Computational notebook: a helical minibinder against an HTH domain-containing protein

Target: HTH domain-containing protein, from a Planctomycetaceae bacterium. Sequence: MRYEQSLAIAKRHSRLVALIRSGKYSSPSLAEALEVSEQTIYRDIEFLKAQGLRIGSVRRAKGWAYQLLNESSRVLSQKRSSPQ

Starting design, a 93-residue minibinder: SEEEEREEIREELEEVKEALKELVEFLRDLKKESDDNSEAQELYYVARDNLDLLDDLIDDTDDEETLKAILKKYKKKLEEFKEEYKEIKKKLQ

Predicted structure:
């Protein structure tokens, strides 16, 4: 049923934001933690950026870690008017 | 003047941004040519995310000291991305 998929996606997006805010996760580790493919992670991040979230990455000793910038959370918290 | 110095820093930031854009295009090609190589794909999206951030930061920042910090940070990031690109490309040959 499509409503079950919508709820699962919304829950995943909420968890994804929390994990990115922690500053500890890369694409592979997010995929593992949320039990989705890396491709799903990239699509989710594209969606979150389109909603106004500012997401960057830094190089770690092994791999990358996503960062959530507090300044972009202000933009995310502002309700944008419908594009249509 | 302080305004002139800020504009000089912004010009340098635009140069960094253009170099990062070019690298993102090379990474897009590498990602495609490598057909799902995980490292190439991850670096492509990482570089793209940083380009988006840099673009926003250039637009949002007027403070000279903050602009200098951004310039220093992104010059370093650009060099790190270039090094990683070269390493991945070498591995895939």
């Amino acid at each position: 049923m499509r409503y079950e998929q919508s709820l699962a996606i919304a829950k995943r997006h909420s968890r994804l934001v929390a994990l990115i805010r922690s500053g500890k996760y890369s694409s592979p580790s997010l995929a593992e933690a949320l039990e989705v493919s890396e491709q799903t992670i990239y699509r989710d991040i594209e969606f979150l950026k389109a909603q106004g979230l500012r997401i960057g990455s830094v190089r770690r000793a092994k791999g990358w870690a996503y960062q959530l910038l507090n300044e972009s959370s202000r933009v995310l918290s502002q309700k944008r008017s419908s594009p249509q | 003047s302080e305004e002139e110095e800020r504009e000089e820093i912004r010009e340098e930031l635009e140069e960094v941004k253009e170099a990062l854009k070019e690298l993102v295009e090379f990474l897009r090609d590498l990602k495609k040519e490598s057909d799902d190589n995980s490292e190439a794909q991850e670096l492509y999206y990482v570089a793209r995310d940083n380009l988006d951030l840099l673009d926003d930061l250039i637009d949002d920042t007027d403070d000279e000291e903050t602009l200098k910090a951004i310039l220093k940070k992104y010059k370093k990031k650009l060099e790190e991305f270039k090094e990683e690109y070269k390493e991945i490309k070498k591995k895939l040959q």

The structures here were predicted, and every verdict on binding was computed from the interfaces in them; nothing was measured.

1. The first candidate carried two replacements in the starting design, which served as the baseline: Tyr45→His on helix 2 and Glu64→Val on helix 3. It was expected to be a stronger binder, and both replacements were carried forward. Tyr45 of the binder had lain against the target's Tyr42, and His45 kept that contact with a smaller ring. Residue 64 had no steady contact with the target before or after the change. Elsewhere, the binder's Glu84 came to rest against the target's Trp64 while still pairing with Arg59. That added contact may have contributed, but the two replacements were not tested apart, so neither can be credited.

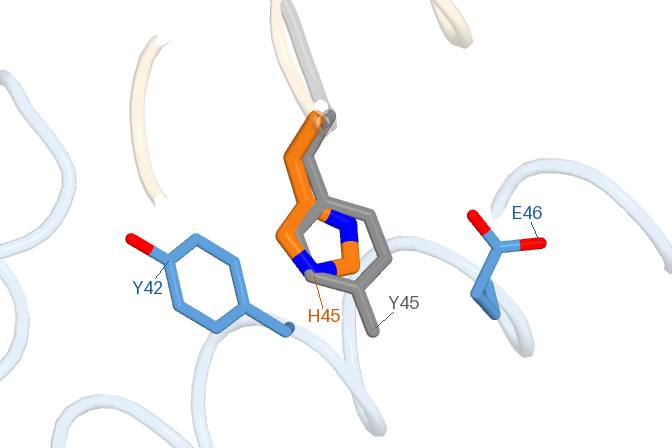
Tyr45→His near the target's Tyr42 and Glu46, with the old side chain in gray, the new one in orange and the target's residues in blue. In every panel, a dashed line is a polar contact in that particular model; some don't hold up in repeat predictions, and the text doesn't count them.

2. The next candidate combined Gln41→Tyr and His45→Leu, both on helix 2. The predicted effect was strongly negative, and the baseline stayed as it was. In the baseline, the binder's Gln41 hydrogen-bonded to the target's Gln39 and lay against Tyr42, which His45 also touched. The model of the double variant was too uncertain to show what replaced these contacts. Tyr41 is much bulkier than glutamine, and Leu45 cannot hydrogen-bond through its side chain, so this polar patch may have suited neither. Which of the two did the harm was left open.

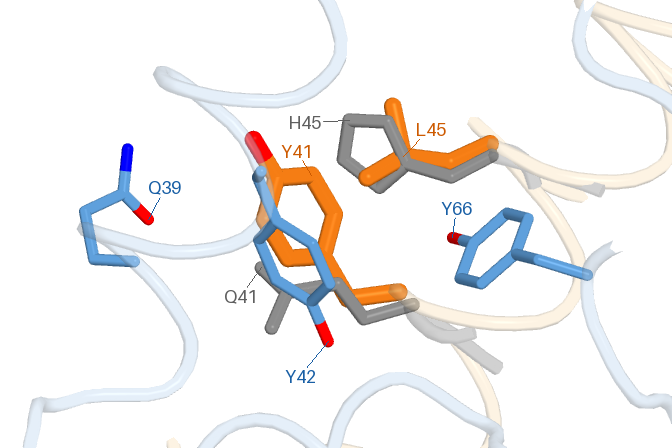
Gln41→Tyr and His45→Leu, drawn with the target's Gln39, Tyr42 and Tyr66.

3. This candidate had a single replacement, Lys73→Met on helix 3. It was expected to be a much weaker binder and was not kept. Lys73 had made no steady contact with the target, and the variant's placement on the target could not be predicted reliably. The change swapped a positive charge for an uncharged, greasy side chain, but nothing in the contacts explained why that should matter so much at a position away from the interface.

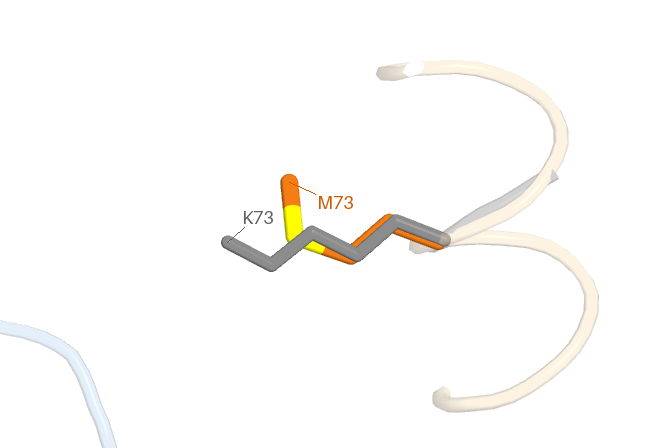
Lys73→Met, with the variant laid onto the earlier design's pose and no target residue close enough to be drawn.

4. Two helix 2 replacements came together here: Glu42→Leu and Asp56→Pro. The candidate was expected to be a weaker binder, so the baseline was retained. Glu42 of the binder had rested against the target's Pro28 and Trp64; Leu42 moved to Tyr66, and its backbone formed a hydrogen bond with Tyr42. Asp56 had formed a salt bridge with the target's Arg54, and Pro56 touched nothing steadily. Asp60 also lost its salt bridge to Arg54, Asp52 lost its packing against Lys49, and Glu84 came away from Trp64, although Glu80 moved onto that tryptophan. Proline has no backbone NH to offer a helix, so it may have disturbed helix 2, but the pair was never separated.

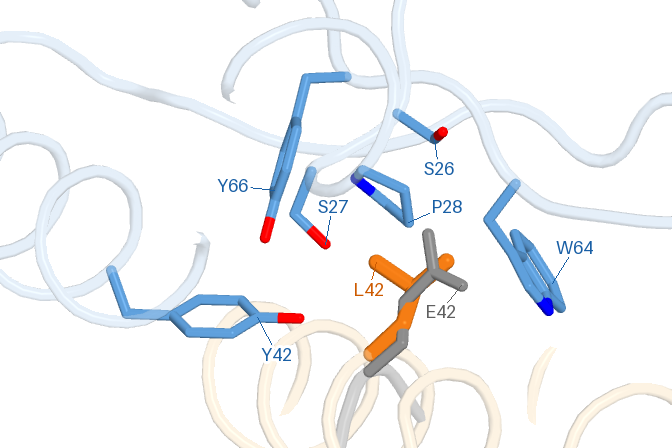
Glu42→Leu among the target's Ser26, Ser27, Pro28, Tyr42, Trp64 and Tyr66.

5. The replacements in this candidate were Asp60→Glu on helix 2 and Glu84→His on helix 3. The predicted effect was strongly positive, and both became part of the baseline. Glu60 kept the salt bridge that Asp60 had made with the target's Arg54. At position 84, a salt bridge to Arg59 and packing against Trp64 gave way to packing against Arg59 and a hydrogen bond to Trp64. The binder's Glu42 left the face of Trp64, but its side chain now hydrogen-bonded to that residue's backbone, while its own backbone bonded to Tyr42. Asn50 gained a hydrogen bond to Ser57. Histidine can both stack and hydrogen-bond, which may have suited the spot beside Trp64, though the share owed to Glu60 is unknown.

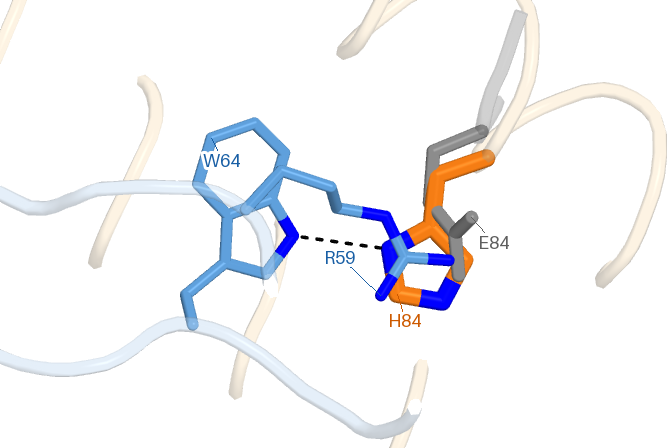
Glu84→His beside the target's Arg59 and Trp64.

6. Next came Leu57→Ile on helix 2 together with Glu87→Asp on helix 3. The predicted effect was neutral, and neither replacement was adopted. Leu57 had only grazed the target's Arg54, and Ile57 made no steady contact. Glu87 had formed a salt bridge with Arg59; Asp87 carried the same charge but no longer made it, perhaps because its side chain is one carbon shorter. With little overall change, neither the light touch at 57 nor the salt bridge at 87 appeared to be essential in this pair.

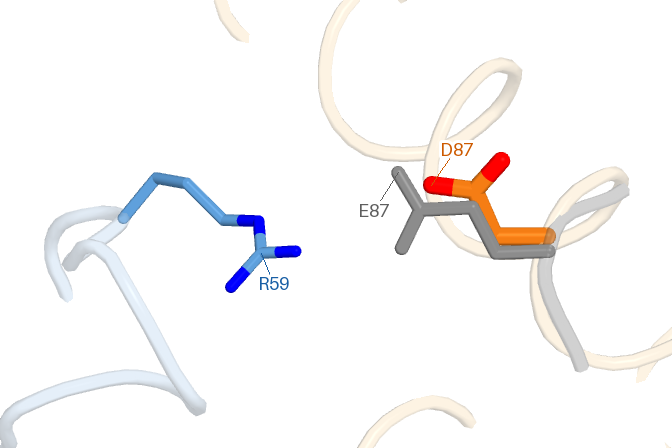
Glu87→Asp near the target's Arg59.

7. This candidate changed two neighbors on helix 3, Glu80→Ala and Phe81→Asp. It was expected to be a much weaker binder, and the baseline was left unaltered. Both original side chains had rested against the target's Trp64. The model gave no trustworthy placement for the variant, so its new contacts could not be read. Asp81 put a charge where an aromatic ring had met the tryptophan, and Ala80 left much less side chain to reach it. Losing that greasy contact is a plausible cause, but the damage cannot be divided between the two positions.

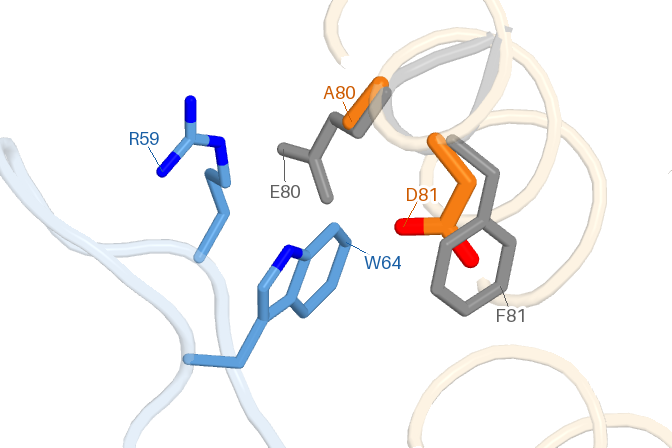
Glu80→Ala and Phe81→Asp near the target's Arg59 and Trp64, with the variant laid onto the earlier design's pose.

8. A lone replacement followed, Leu53→Ser on helix 2. The predicted effect was strongly negative, and leucine remained in the baseline. Leu53 of the binder had been tucked against the target's Arg54 and Leu69, whereas Ser53 made no steady contact. The binder also shifted on the target: Asn50 lost its hydrogen bond to Ser57 and Asp52 its salt bridge to Lys49, while Glu42 returned to Trp64. Serine is smaller and more polar than leucine, and probably could not fill the same greasy contact. Since nothing else was replaced, the predicted loss belongs to this position.

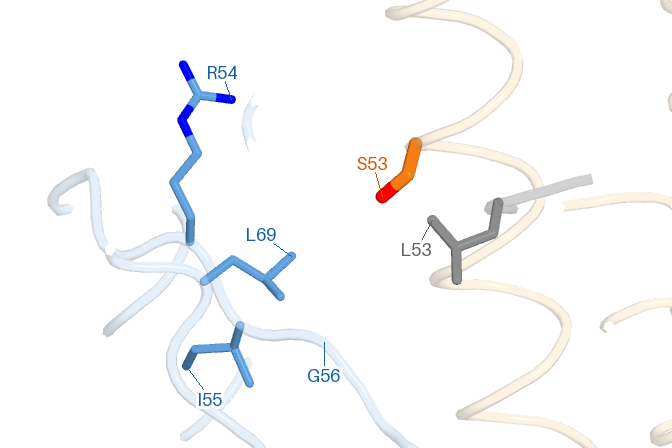
Leu53→Ser with the target's Arg54, Ile55, Gly56 and Leu69.

9. Here Glu42→Arg and Val46→Ile were introduced together on helix 2. The candidate was expected to be a much weaker binder, and neither replacement was kept. Glu42 had hydrogen-bonded through its side chain to the backbone of the target's Trp64, and through its own backbone to Tyr42. Val46 had lain against Trp64. The predicted arrangement was too unsure to reveal what the new residues did. Arg42 reversed the charge and Ile46 added bulk beside the tryptophan; either might have upset the fit, and the pair does not say which.

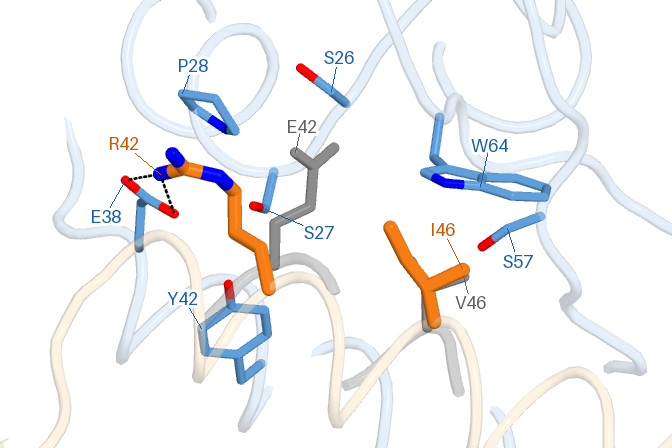
Glu42→Arg and Val46→Ile, drawn with the target's Ser26, Ser27, Pro28, Glu38, Tyr42, Ser57 and Trp64.

10. Two acidic residues on helix 2 were replaced in this candidate, Asp56→Gly and Glu60→Leu. The predicted effect was strongly negative, so the acids stayed. By this stage Asp56 of the binder made only slight contact with the target's Arg54, while Glu60 held a salt bridge to it. No dependable pose emerged for the variant. Leu60 has no charge with which to answer Arg54, a likely part of the problem, but Gly56 could also have loosened the helix, and the two effects were not separated.

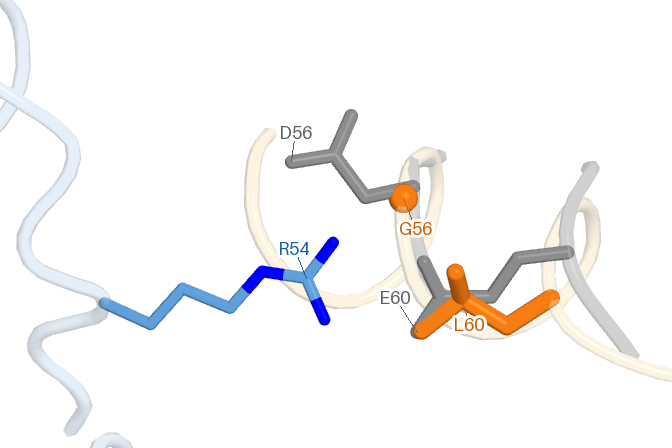
Glu60→Leu and Asp56→Gly near the target's Arg54, with the variant laid onto the earlier design's pose.

11. Lys73→Met on helix 3 was tried again, alone, this time on the baseline that already held Glu60 and His84. It was once more expected to be a much weaker binder and was set aside. Lys73 still had no steady contact with the target, and the variant again lacked a reliable pose. The repeat showed that the predicted penalty was not peculiar to the earlier baseline. The contacts still offered no explanation.

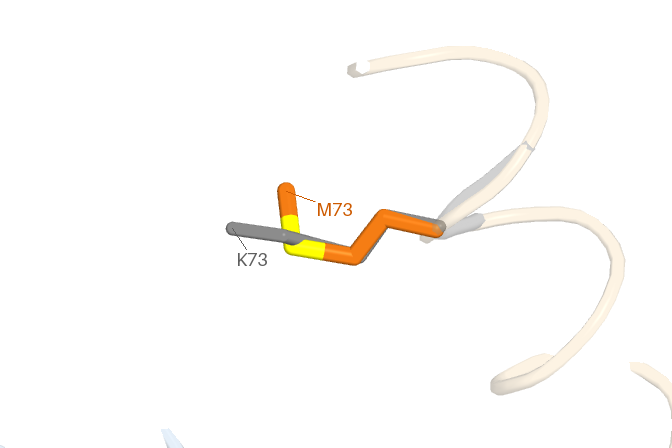
Lys73→Met on the later baseline, with the variant laid onto the earlier design's pose and no target residue close enough to be drawn.

12. This candidate paired Gln41→Leu with Leu53→Pro, both on helix 2. It was expected to be a much weaker binder, and the baseline did not change. Leu41 stayed against the target's Tyr42, just as Gln41 had. Pro53, however, lost the contacts that Leu53 had made with Arg54 and Leu69. The greasy contact at 53 had already proved sensitive when serine replaced leucine alone, so its loss probably mattered here too, though a contribution from Leu41 cannot be excluded.

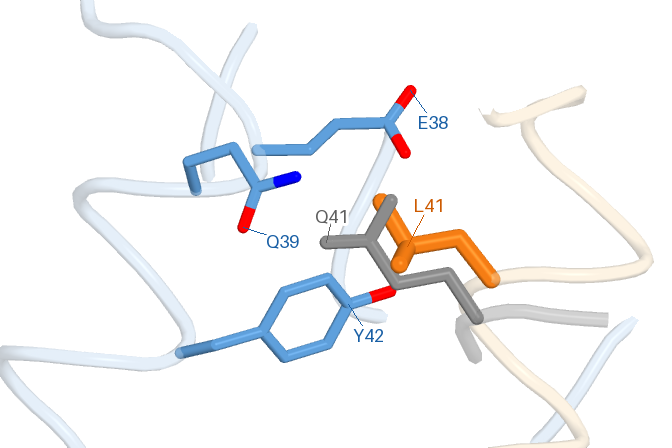
Gln41→Leu with the target's Glu38, Gln39 and Tyr42.

13. Leu43→Ile on helix 2 and Glu87→Lys on helix 3 made up the next candidate. Its predicted binding was about level with the baseline, which was kept. Leu43 had rested against the target's Trp64, and Ile43 only skimmed it. Glu87 had paired with Arg59, whereas Lys87 placed a second positive charge near that arginine. Glu80 of the binder moved against Arg59, which may have offset some of the loss. As with Asp87 earlier, giving up the salt bridge at 87 came without a clear predicted cost.

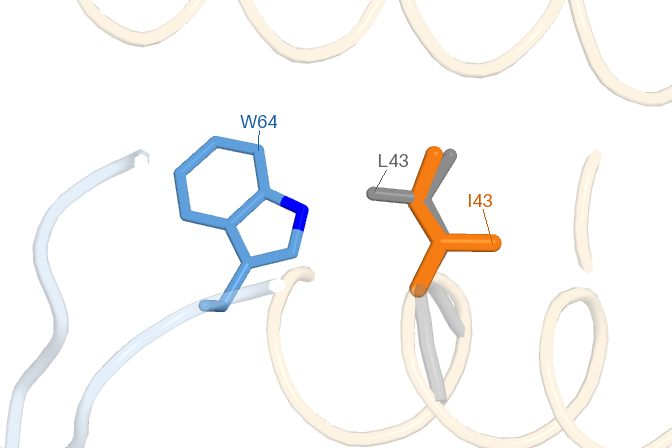
Leu43→Ile near the target's Trp64, with the old binder laid onto the new pose.

14. Two more helix 2 replacements were combined, His45→Asn and Leu53→Phe. The predicted effect was strongly negative, and both original residues were retained. His45 had touched the target's Tyr42, and Leu53 had sat against Arg54 and Leu69. The variant could not be placed with any certainty. Phenylalanine is greasy like leucine but larger, so the space around residue 53 may have been too tight for it; the change at 45 blurs that reading.

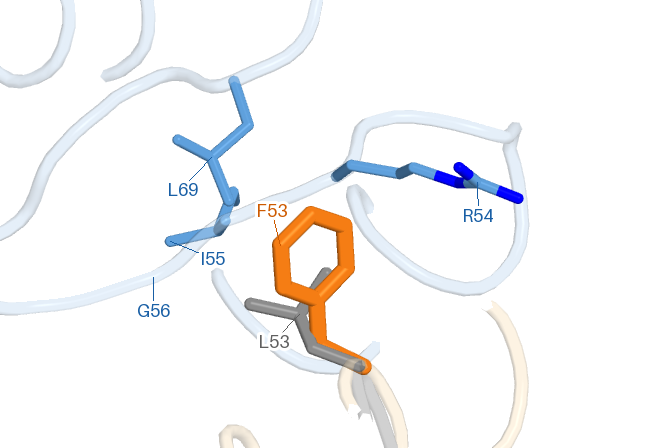
Leu53→Phe with the target's Arg54, Ile55, Gly56 and Leu69, the variant laid onto the earlier design's pose.

15. Asp49→Asn on helix 2 was tested alone. The candidate was expected to be a much weaker binder, and aspartate stayed in the baseline. Asp49 of the binder had formed a salt bridge with the target's Lys49, despite sitting close to the like-charged Glu46. Asparagine is nearly the same size but neutral, so it could not keep the salt bridge, and the predicted pose became unreliable. The negative charge itself therefore seemed to matter, more than any relief from the repulsion by Glu46.

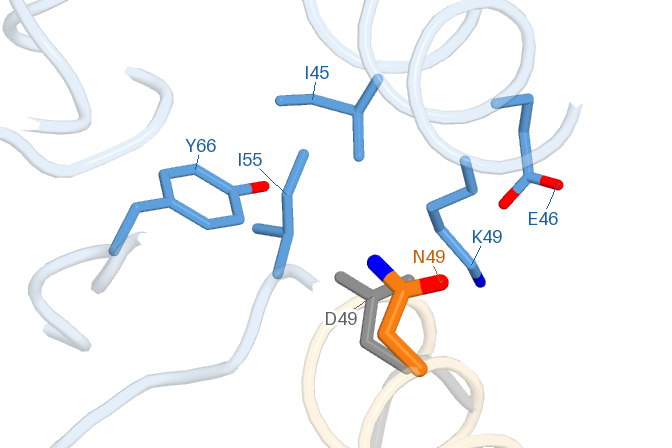
Asp49→Asn with the target's Ile45, Glu46, Lys49, Ile55 and Tyr66, the variant laid onto the earlier design's pose.

16. This candidate introduced two tyrosines on helix 2, Leu43→Tyr and Glu60→Tyr. It was expected to be a much weaker binder, and neither tyrosine was carried forward. Leu43 had rested against the target's Trp64, and Glu60 had paired with Arg54. The model did not settle on a credible pose. Tyr60 lacks the negative charge that met Arg54, as Leu60 had, while Tyr43 brought a much larger side chain to the tryptophan. Either change could have been responsible.

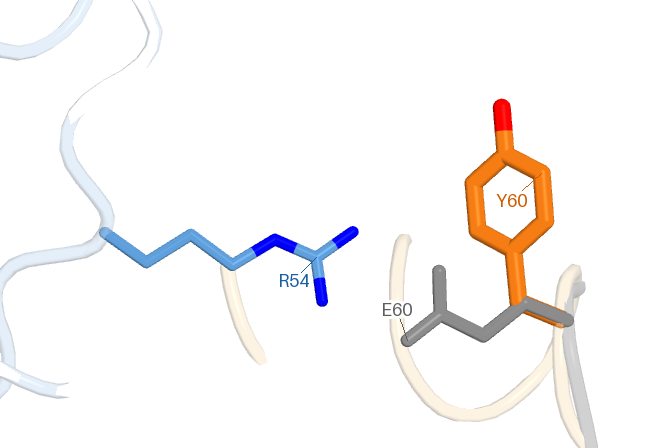
Glu60→Tyr near the target's Arg54, with the variant laid onto the earlier design's pose.

17. A single replacement, Val46→Ala on helix 2, came next. The predicted effect was positive, and Ala46 joined the baseline. Val46 had lain against the target's Trp64, and the smaller alanine still did. Around it, the binder's Asn50 gained a hydrogen bond to the backbone of Ser57, and Glu80 settled against Arg59 as well as Trp64. The smaller side chain may have let the helix sit more favorably beside the tryptophan. Because this change stood alone, the predicted gain can be assigned to it.

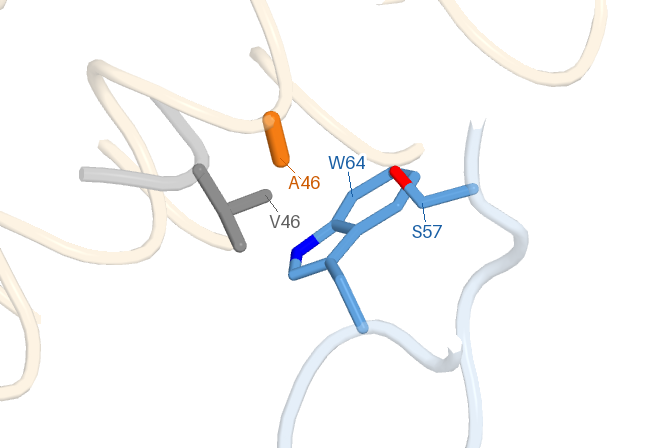
Val46→Ala near the target's Ser57 and Trp64.

18. His45→Ala on helix 2 was then tried by itself. The predicted effect was neutral, and histidine remained. Ala45 still touched the target's Tyr42, as His45 had. Alanine has no ring and no polar side-chain group, so neither feature of the histidine seemed necessary for predicted binding at this point.

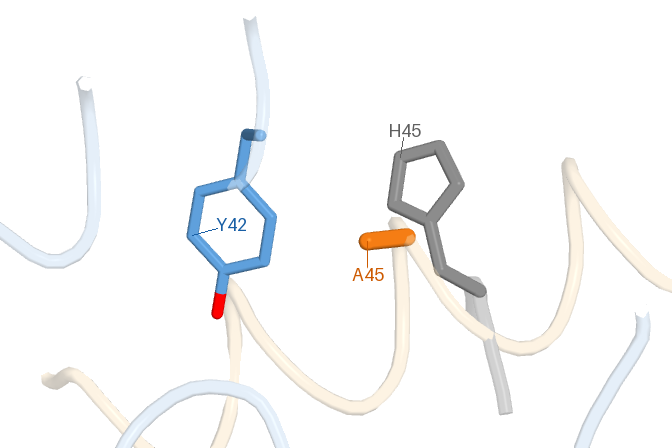
His45→Ala beside the target's Tyr42.

19. The last candidate joined Gln41→Lys and Asp59→Val, both on helix 2. It was expected to bind about as well as the baseline, which therefore stood. Lys41 kept the contact with the target's Tyr42 and added a hydrogen bond to Gln39. Residue 59 had no steady contact with either side chain. Meanwhile, the backbone hydrogen bond from the binder's Glu42 to Tyr42 disappeared. The gain and the loss may have roughly balanced.

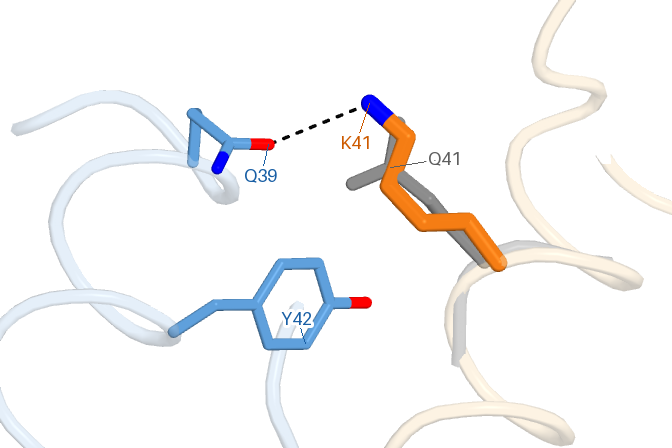
Gln41→Lys with the target's Gln39 and Tyr42.

The overall best was thus the baseline set by Val46→Ala. It differed from the starting design by Tyr45→His, Val46→Ala, Asp60→Glu, Glu64→Val and Glu84→His, and was expected to be a much stronger binder than that design.

Final design: SEEEEREEIREELEEVKEALKELVEFLRDLKKESDDNSEAQELYHAARDNLDLLDDLIDETDDVETLKAILKKYKKKLEEFKEHYKEIKKKLQ

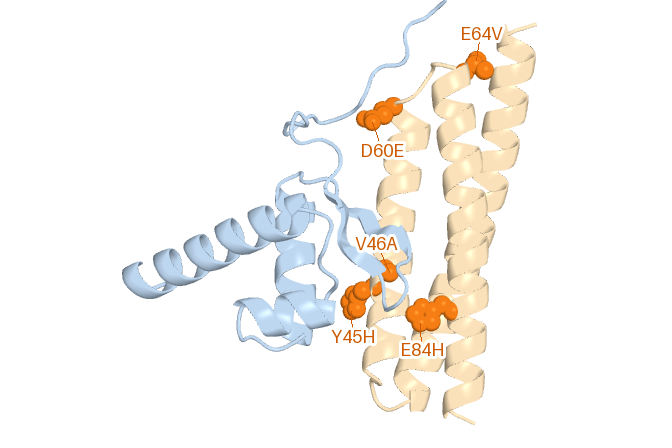
The whole final complex, with the target in pale blue, the binder in pale orange and the side chains that differ from the start as orange spheres.

What this target wants from a binder

The predictions favor a helix 2 that combines acidic, greasy and small residues, supported by helix 3. The clearest greasy requirement was Leu53, which met the target's Arg54 and Leu69. Serine alone was strongly unfavorable there, and proline and phenylalanine also appeared in much weaker candidates, though each had a partner. Position 46, against the target's Trp64, favored a small side chain: alanine improved on valine.

The target's basic residues called for acids. Asp49, facing Lys49, needed its charge, since neutral asparagine was strongly unfavorable by itself. At position 60, aspartate and glutamate both paired with Arg54, while leucine and tyrosine appeared only in much weaker pairs. Not every salt bridge was equally important: changes at Glu87, which faced Arg59, left predicted binding about level in two paired tests.

Around Trp64, the predictions support keeping Phe81 and Glu80, although they were only replaced together. His84 arrived with Glu60 in a much stronger candidate, so it is a promising choice rather than a proven one. Leu43 tolerated isoleucine in one pair; tyrosine came with a large predicted loss in another. Glu42 is best left alone for now, as both pairs that changed it were weaker.

Position 45, beside Tyr42, was more forgiving, with alanine matching histidine. Gln41 tolerated lysine, while tyrosine and leucine there came only in much weaker pairs. The predictions also advise against replacing Lys73 with methionine, even though it lies away from the target and the reason remains unknown. Above all, they favor keeping Leu53 and the charge of Asp49, keeping an acid at 60, and avoiding added bulk at 46.